# Interface edits in an antibody Fv designed against a DUF7683 protein

The target was a DUF7683 domain-containing protein from Vibrionaceae.

Target sequence: MFELEFFDKETEELLEERTLSALTNEDVYRIFGFHLEGNCADVDFEQLKQIESIVGGSFNREGRDVFICEVQG

Starting Fv, numbered sequentially along each chain: VH: QVQLVQSGAEVKKPGSSVKVSCKASGGKFRLYSSHWVRQAPGQGLEYLGYIKHRSLKTNYNEKFKGRVTITADKSTSTAYMELSSLRSEDTAVYYCARRDQRVGGDNSEYWGQGTMVTVSS VL: DVVMTQSPLSLPVTLGQPASISCRSSQSLVNLYGDTALYWFQQRPGQSPRRLIYKVSNRDSGVPDRFSGSGSGTDFTLKISRVEAEDVGVYYCMQAVQDLLTFGQGTKLEIK

Predicted complex (target, then binder):
Amino acid sequence: MFELEFFDKETEELLEERTLSALTNEDVYRIFGFHLEGNCADVDFEQLKQIESIVGGSFNREGRDVFICEVQG
Amino acid sequence: QVQLVQSGAEVKKPGSSVKVSCKASGGKFRLYSSHWVRQAPGQGLEYLGYIKHRSLKTNYNEKFKGRVTITADKSTSTAYMELSSLRSEDTAVYYCARRDQRVGGDNSEYWGQGTMVTVSS
Amino acid sequence: DVVMTQSPLSLPVTLGQPASISCRSSQSLVNLYGDTALYWFQQRPGQSPRRLIYKVSNRDSGVPDRFSGSGSGTDFTLKISRVEAEDVGVYYCMQAVQDLLTFGQGTKLEIK
Repeated sequence: MFELEFFDKETEELLEERTLSALTNEDVYRIFGFHLEGNCADVDFEQLKQIESIVGGSFNREGRDVFICEVQG
Repeated sequence: QVQLVQSGAEVKKPGSSVKVSCKASGGKFRLYSSHWVRQAPGQGLEYLGYIKHRSLKTNYNEKFKGRVTITADKSTSTAYMELSSLRSEDTAVYYCARRDQRVGGDNSEYWGQGTMVTVSS
Repeated sequence: DVVMTQSPLSLPVTLGQPASISCRSSQSLVNLYGDTALYWFQQRPGQSPRRLIYKVSNRDSGVPDRFSGSGSGTDFTLKISRVEAEDVGVYYCMQAVQDLLTFGQGTKLEIK
């Protein structure tokens, strides 16, 4: 299972956390070129757009660092 | 700039336990793992184990399994290492290191100042 | 476990001369992402370890360019092009290809 995490670029505080129930390991490999293996990765603008197209909606990235993390159940 | 501050030196009796803390100011605690390394007087570096801060997954050097417990507290940005059933050969400086666990991350790594633990009767 | 073997364990060097430290691993240090997880540390007398080199050849910020790392697979080298007095200390290689990290035995660099 995957989560997006949004941090304030200046304060480095966690601002928002979103579970991506619709996102699969195959989607992550296609978007990033690797599997997360229980870790996190930086998410750039194009990668975030691809995630939005799969899960629906729009995420506010202004002034934020964006990460995707694999959460183990 | 992240700085890791460890708890102060400890003198312990054989058979007791010690718990060393390692705190950082700031930021993206969830993106790191904490690693514990010790160095006995005049000796090399010896790895104890780690905790991944997000998942709280741990793994320990087999030599210390059953005696070492590593934990983390997100709210205080602090990792802990507890070593039980202390022996004189556990006398060492104990270091914490915090390592970026991101795939494709910035490879950041920070070390604490070390905590001297002396085990003597 | 990945065993890391350093050579030499003691390295007396004349000031201004080059020094070279070898590190050999019992297995490949190439990880699933194609990175080679080999690291070099310096520990000056009485100080904490300081990372010098990450992923074989990348110098950390503030590390003088007289330090360089090289190698691949299982054989790695740390070189100091011109040894200075401040370089005295113990040097360790470390692998991070596995969960549990392992260090070489250390190489004590001394000025002769």

All structures and binding outcomes described here were computed rather than measured.

## The heavy-chain loops facing target N39 to D42

Step 1 introduced VH K52Y in CDR-H2, where the lysine only grazed target N39. The variant was predicted to bind about as well as the starting Fv, which remained the working design. The tyrosine found no steady partner, although VH R54 gained contact with target C40. Position 52 appeared to contribute little in this background.

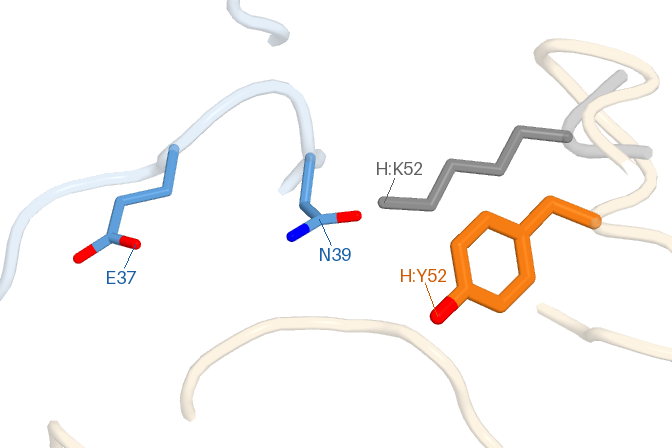
VH K52Y near target E37 and N39, with the old side chain in gray, the new one in orange and target residues in blue. Here and below, any dashes link polar atoms that lie close in one sampled model; some don't hold up in repeat predictions, and the text doesn't count them.

Step 2, VH R102Y, replaced a CDR-H3 arginine that lay against target C40 and F67 and formed a salt bridge with D42. Following the edit, predicted binding was essentially unaltered, and the arginine was kept. The tyrosine rested against the same target residues, while VH L31 reached target F7 and VH V103 gained a backbone hydrogen bond with target D42. The salt bridge therefore seemed replaceable when the packing survived.

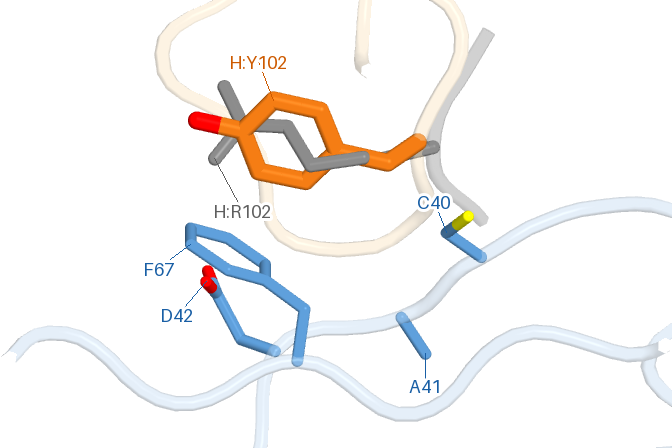
VH R102Y beside target C40, A41, D42 and F67.

Step 3 combined VH R30L + VH R102E. In CDR-H1, VH R30 had formed salt bridges with target E5 and E17, while VH R102 engaged target C40, F67 and D42. As a result of the pair, predicted affinity was lost in part, and neither edit was retained. The variant could not be placed reliably on the target. Removing positive charges and adding a negative one plausibly suited this acidic surface poorly, but the two effects could not be separated.

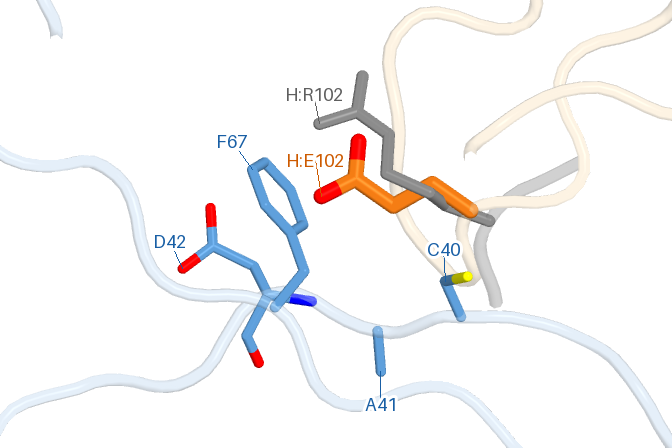
VH R102E with target C40, A41, D42 and F67.

## The target loops at E37 and E12, and the strand at F67

Step 4 paired VH K57V + VL L32S, in CDR-H2 and CDR-L1, where neither original residue touched the target consistently. After these edits, the binder showed a predicted gain in affinity and became the working design. VH V57 still had no steady contact, and VL S32 only brushed target E37. A small polar residue may suit a neighboring glutamate better than leucine does, but such sparse contacts did not explain the gain or assign it to either edit.

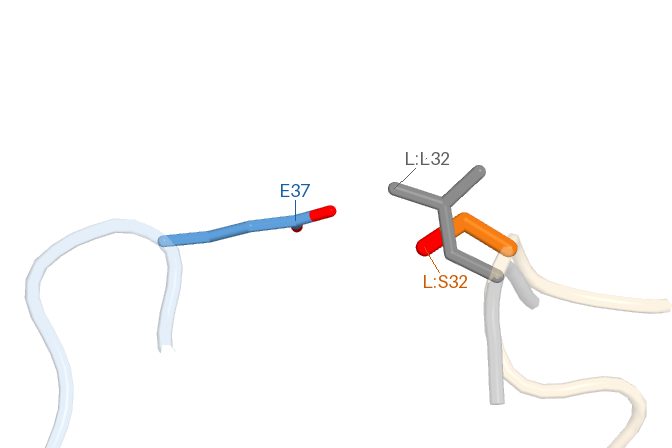
VL L32S beside target E37.

Step 5 made VH L31Q at a CDR-H1 leucine that sat against target C40 and F67. Relative to the working design, the edit weakened the modelled association and was dropped. The glutamine held no steady contact, VH K28 left target F67, and VH R102 lost its salt bridge with target D42, although other contacts formed nearby. The polar amide was probably a poor substitute for leucine on this nonpolar patch.

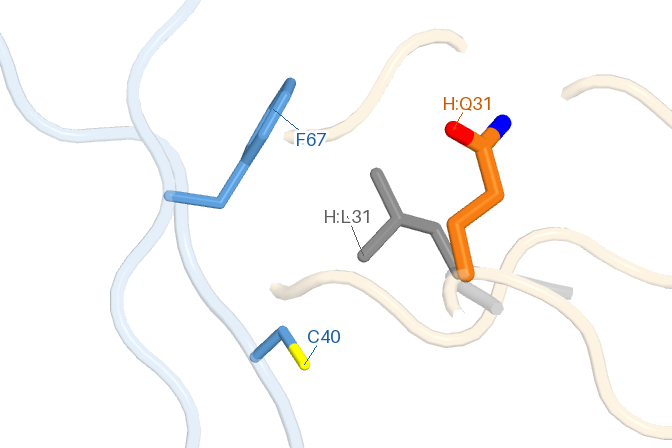
VH L31Q with target C40 and F67.

Step 6, VH G26H, replaced a CDR-H1 glycine in marginal contact with target E12. Predicted affinity went up, and the edit joined the working design. The histidine itself also only skimmed E12, but VH K28 gained a salt bridge with that glutamate. The benefit may have been indirect, with the replacement of a flexible glycine helping the loop to position the lysine.

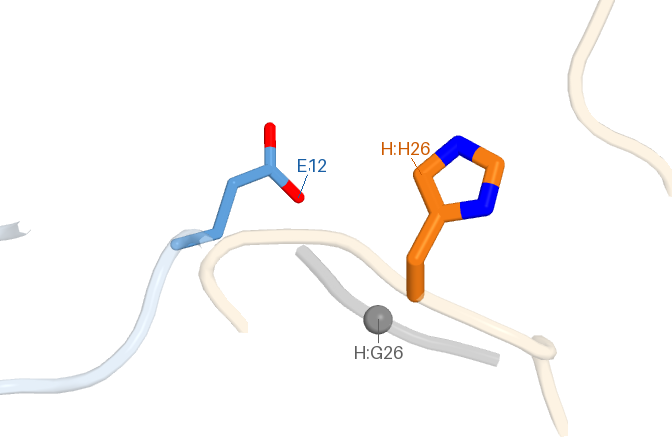
VH G26H beside target E12.

## The surface around target C40 and its flanks

Step 7 introduced VH R54H at a CDR-H2 arginine that formed salt bridges with target E3 and E5 and touched C69. The variant was predicted to be a better binder and became the working design. The histidine hydrogen-bonded to the backbone of target G38 and E70 and nestled against N39, C40 and C69. VH K52 also gained a hydrogen bond to target N39, while VH G27 lost its bond to target E12 and VH R30 left target F7. The close fit of a compact polar ring apparently outweighed the arginine's charge pairing.

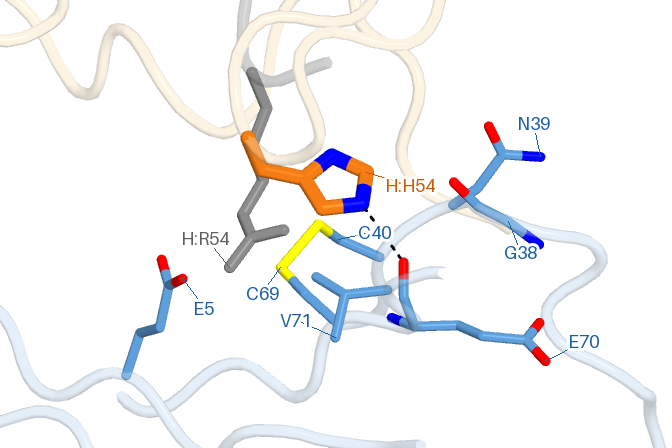
VH R54H among target E5, G38, N39, C40, C69, E70 and V71.

Step 8, VH R102N, shortened the side chain that covered target C40 and F67 and paired with D42. Following the edit, predicted binding was greatly reduced, so the arginine stayed. The asparagine made only faint contact with target A41. VH K28 also lost its salt bridge with target E12, and VH H54 parted from target G38 and N39. Unlike tyrosine, asparagine was probably too short and polar to maintain the packing, with effects that spread to other loops.

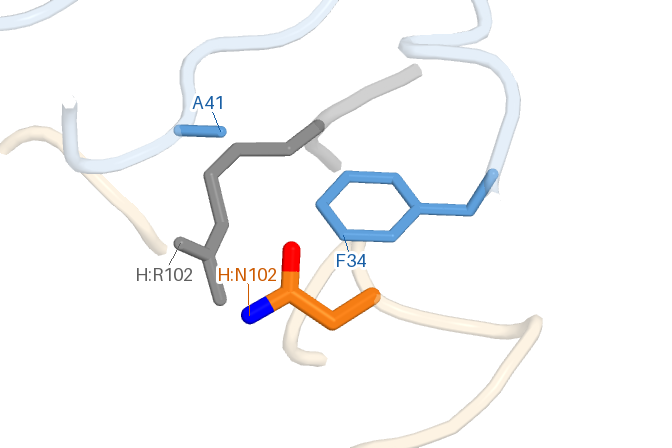
VH R102N near target F34 and A41, with the previous binder superimposed on the new pose.

Step 9 combined VH K28A + VL Y33R. The lysine had lain along target F7, D65 and F67, with salt bridges to E12 and D65. The tyrosine had rested on target F34 and hydrogen-bonded to the backbone of H35 and L36. The pair cost a large amount of predicted affinity and was not carried forward. VH A28 scarcely reached target E12, and VL R33 only grazed target F34. Both positions had given up substantial contacts, so either or both could have been responsible.

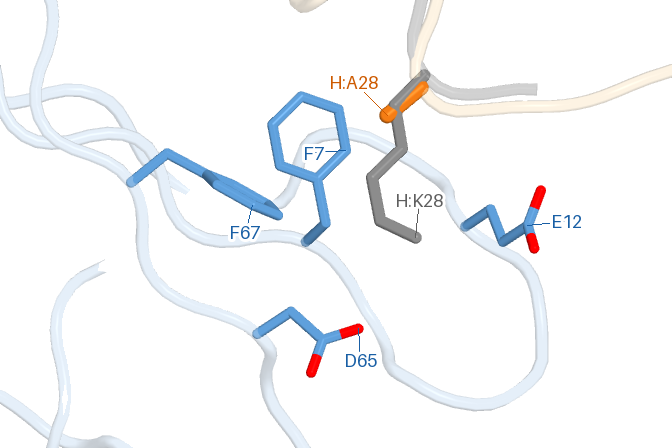
VH K28A with target F7, E12, D65 and F67.

Step 10, VH H54M, removed the ring that bonded to the backbone of target G38 and E70 and touched N39, C40 and C69. After the edit, the binder showed a loss in computed affinity, and the histidine was retained. Methionine lay against target E3, E5, C69 and V71 without those hydrogen bonds. Nonpolar contact alone seemed insufficient at a site offering backbone polar groups.

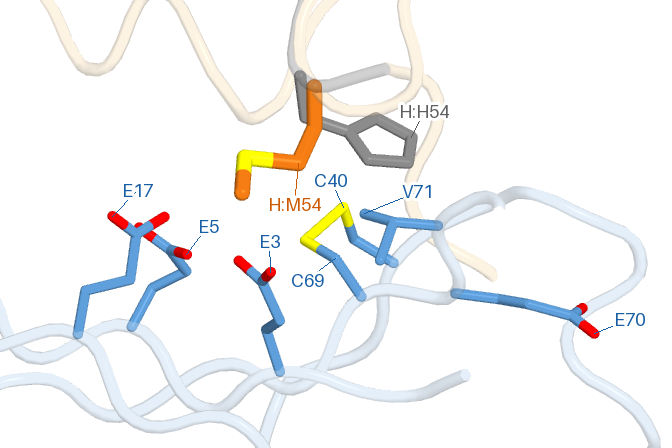
VH H54M among target E3, E5, E17, C40, C69, E70 and V71.

## The aromatic sites at target F34 and F67

Step 11 made VL Y33I, replacing the tyrosine that met target F34 and the backbone of H35 and L36. Relative to the working design, the edit did not appreciably alter the predicted association and was not adopted. Isoleucine kept the F34 contact without the hydrogen bonds, and VH R102 gained contact with target A41. This suggested that hydrophobic packing was the main contribution of VL position 33.

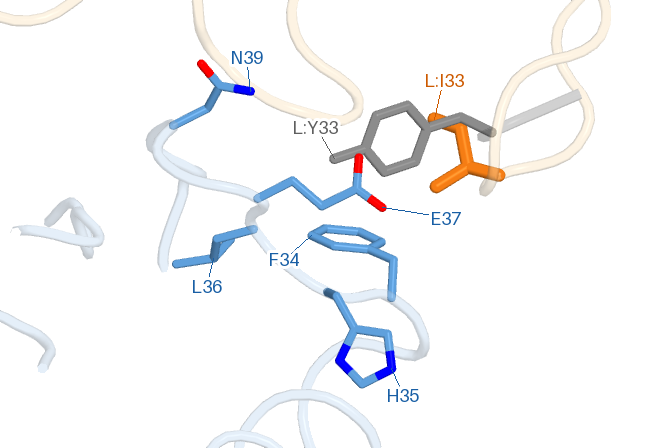
VL Y33I beside target F34, H35, L36, E37 and N39.

Step 12, VH R102L, exchanged the arginine spanning target C40, F67 and D42 for an aliphatic residue. Predicted affinity stayed about the same, and the working design was unchanged. Leucine contacted target C40, A41 and F67. VH Q101 engaged target N39 and the C40 backbone, and VH L31 reached target F7, whereas VH H54 lost its contacts with target G38, N39 and C40. Arginine, tyrosine and leucine all covered C40 and F67, which probably mattered more than charge.

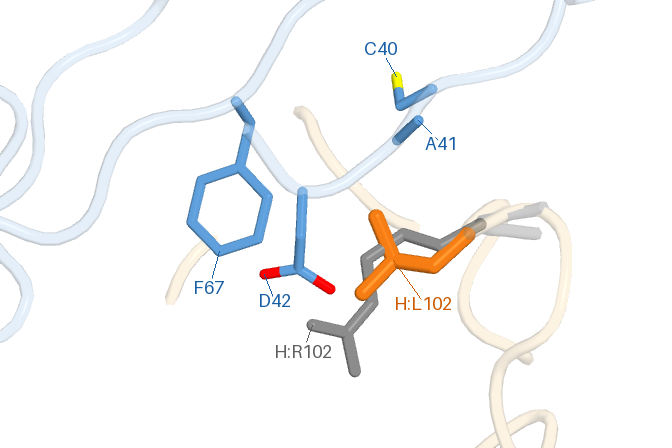
VH R102L with target C40, A41, D42 and F67.

## CDR-H2 near target V71 and N39

Step 13 introduced VH S55I at a serine that lightly touched target V71. The variant was predicted to be a poorer binder than the working design and was set aside. Isoleucine made fuller contact with V71, so the contacts did not account for the result. A bulky, branched side chain may have been awkward for the loop.

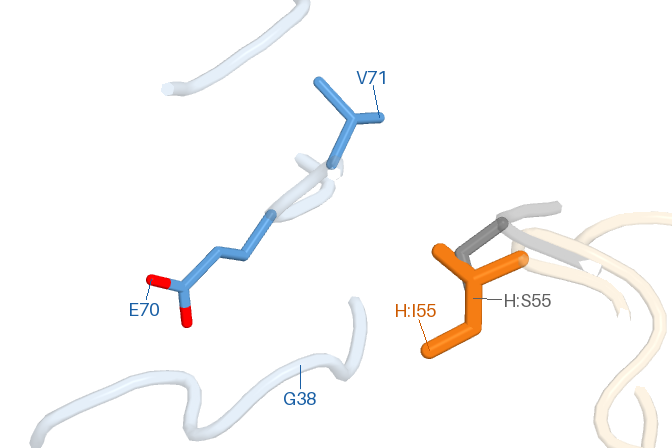
VH S55I near target G38, E70 and V71.

Step 14 combined VH H26D + VH K52L. The histidine had brushed target E12, and the lysine had hydrogen-bonded to target N39. Following these edits, modelled binding was reduced, and both were discarded. The aspartate placed a negative charge close to E12, the leucine only skimmed target G38, and VH H54 lost its contacts with target G38 and N39. Charge repulsion and the missing polar contacts were both plausible causes.

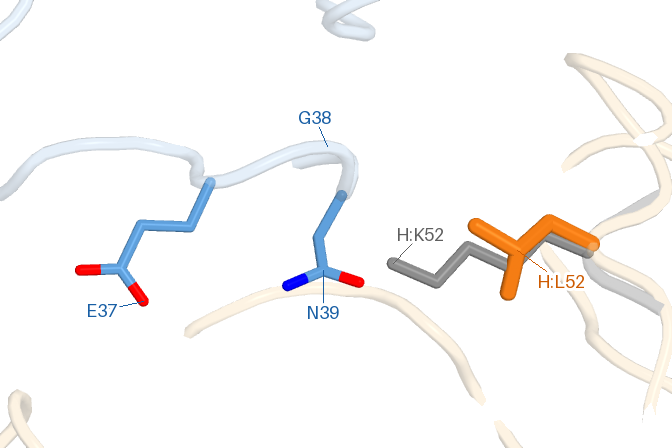
VH K52L beside target E37, G38 and N39.

Step 15 paired VH G27N + VH K52Q, altering a glycine at the fringe of target E12 and the lysine bonded to target N39. As a result, some predicted affinity was lost, and the working design stood. The asparagine remained marginal to E12, while the glutamine bonded to target N39 and the G38 backbone. These contacts offered no clear explanation, although the loss of the lysine's charge or the glycine's backbone freedom might have contributed.

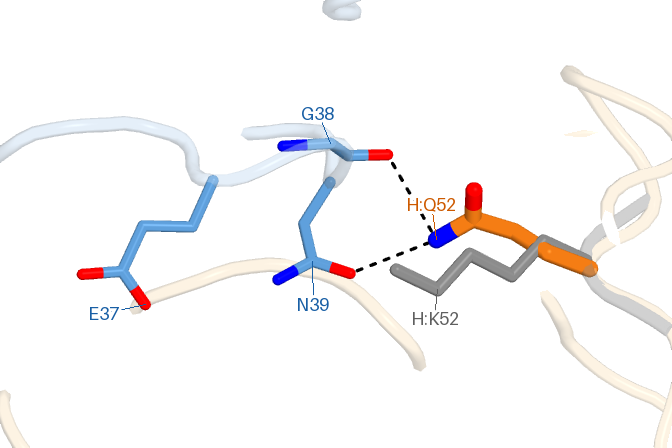
VH K52Q beside target E37, G38 and N39.

Step 16 made VH K52A + VL Y33Q, replacing the partner of target N39 and the tyrosine that engaged target F34, H35 and L36. After these edits, the binder showed a large loss in predicted affinity, and neither was kept. The alanine had no steady contact, and the glutamine only grazed target F34, H35 and E37. New hydrogen bonds from VH H26 and VH G27 to target E12 did not compensate. Loss of F34 packing was a likely contributor, in line with steps 9 and 11, but was not isolated from the lysine's removal.

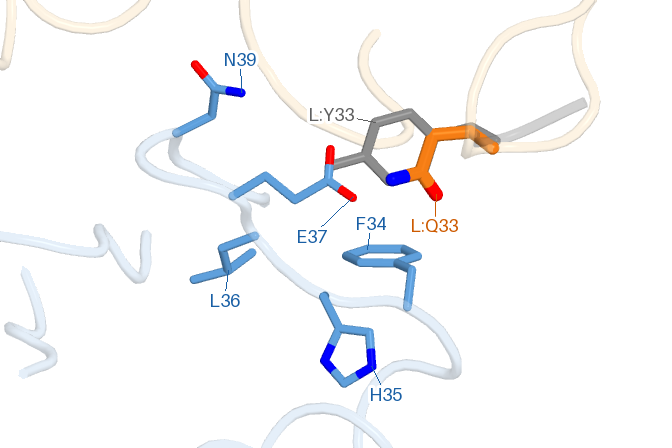
VL Y33Q with target F34, H35, L36, E37 and N39.

## The interface as a whole

The best design was the one from step 7, carrying VH G26H + VH R54H + VH K57V + VL L32S. It was predicted to bind far better than the starting Fv, and its interface was modelled with moderate confidence.

Final Fv: VH: QVQLVQSGAEVKKPGSSVKVSCKASHGKFRLYSSHWVRQAPGQGLEYLGYIKHHSLVTNYNEKFKGRVTITADKSTSTAYMELSSLRSEDTAVYYCARRDQRVGGDNSEYWGQGTMVTVSS VL: DVVMTQSPLSLPVTLGQPASISCRSSQSLVNSYGDTALYWFQQRPGQSPRRLIYKVSNRDSGVPDRFSGSGSGTDFTLKISRVEAEDVGVYYCMQAVQDLLTFGQGTKLEIK

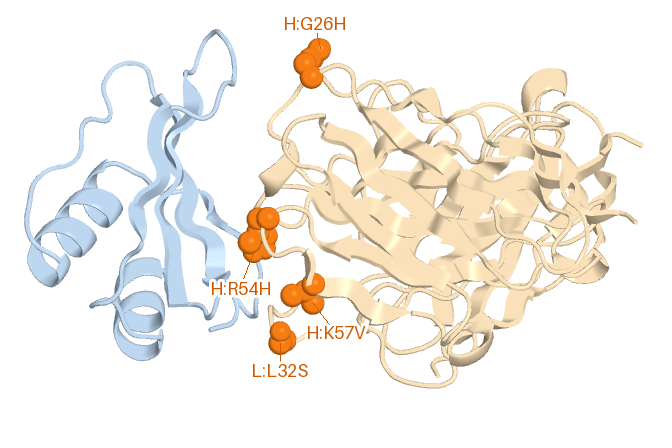
The final complex, with the target in pale blue, the binder in pale orange and side chains that differ from the start as orange spheres.

The predictions favored a binder that covered the nonpolar patches of this acidic target. Target C40 and F67 were best served by a hydrophobic residue at VH 31 and a side chain with ample packing surface at VH 102, where arginine, tyrosine and leucine were comparable. Target F34 was met by VH V103, which also paired with the target C40 backbone, and by either tyrosine or isoleucine at VL 33.

Around these patches, the predictions favored histidine at VH 54 for its bonds to the target backbone, and histidine over glycine at VH 26. The best design also set VH K28 against target E12 and D65, VH R30 against target E5 and E17, VH K52 against target N39, and VL S32 against target E37. Support for these basic and hydrogen-bonding residues was less direct, since it came from paired edits.

The predictions argued against glutamine at VH 31, asparagine at VH 102, methionine at VH 54 and isoleucine in place of the small serine at VH 55. More tentatively, they disfavored polar or charged replacements at VL 33 and acidic side chains facing target E12 or D42.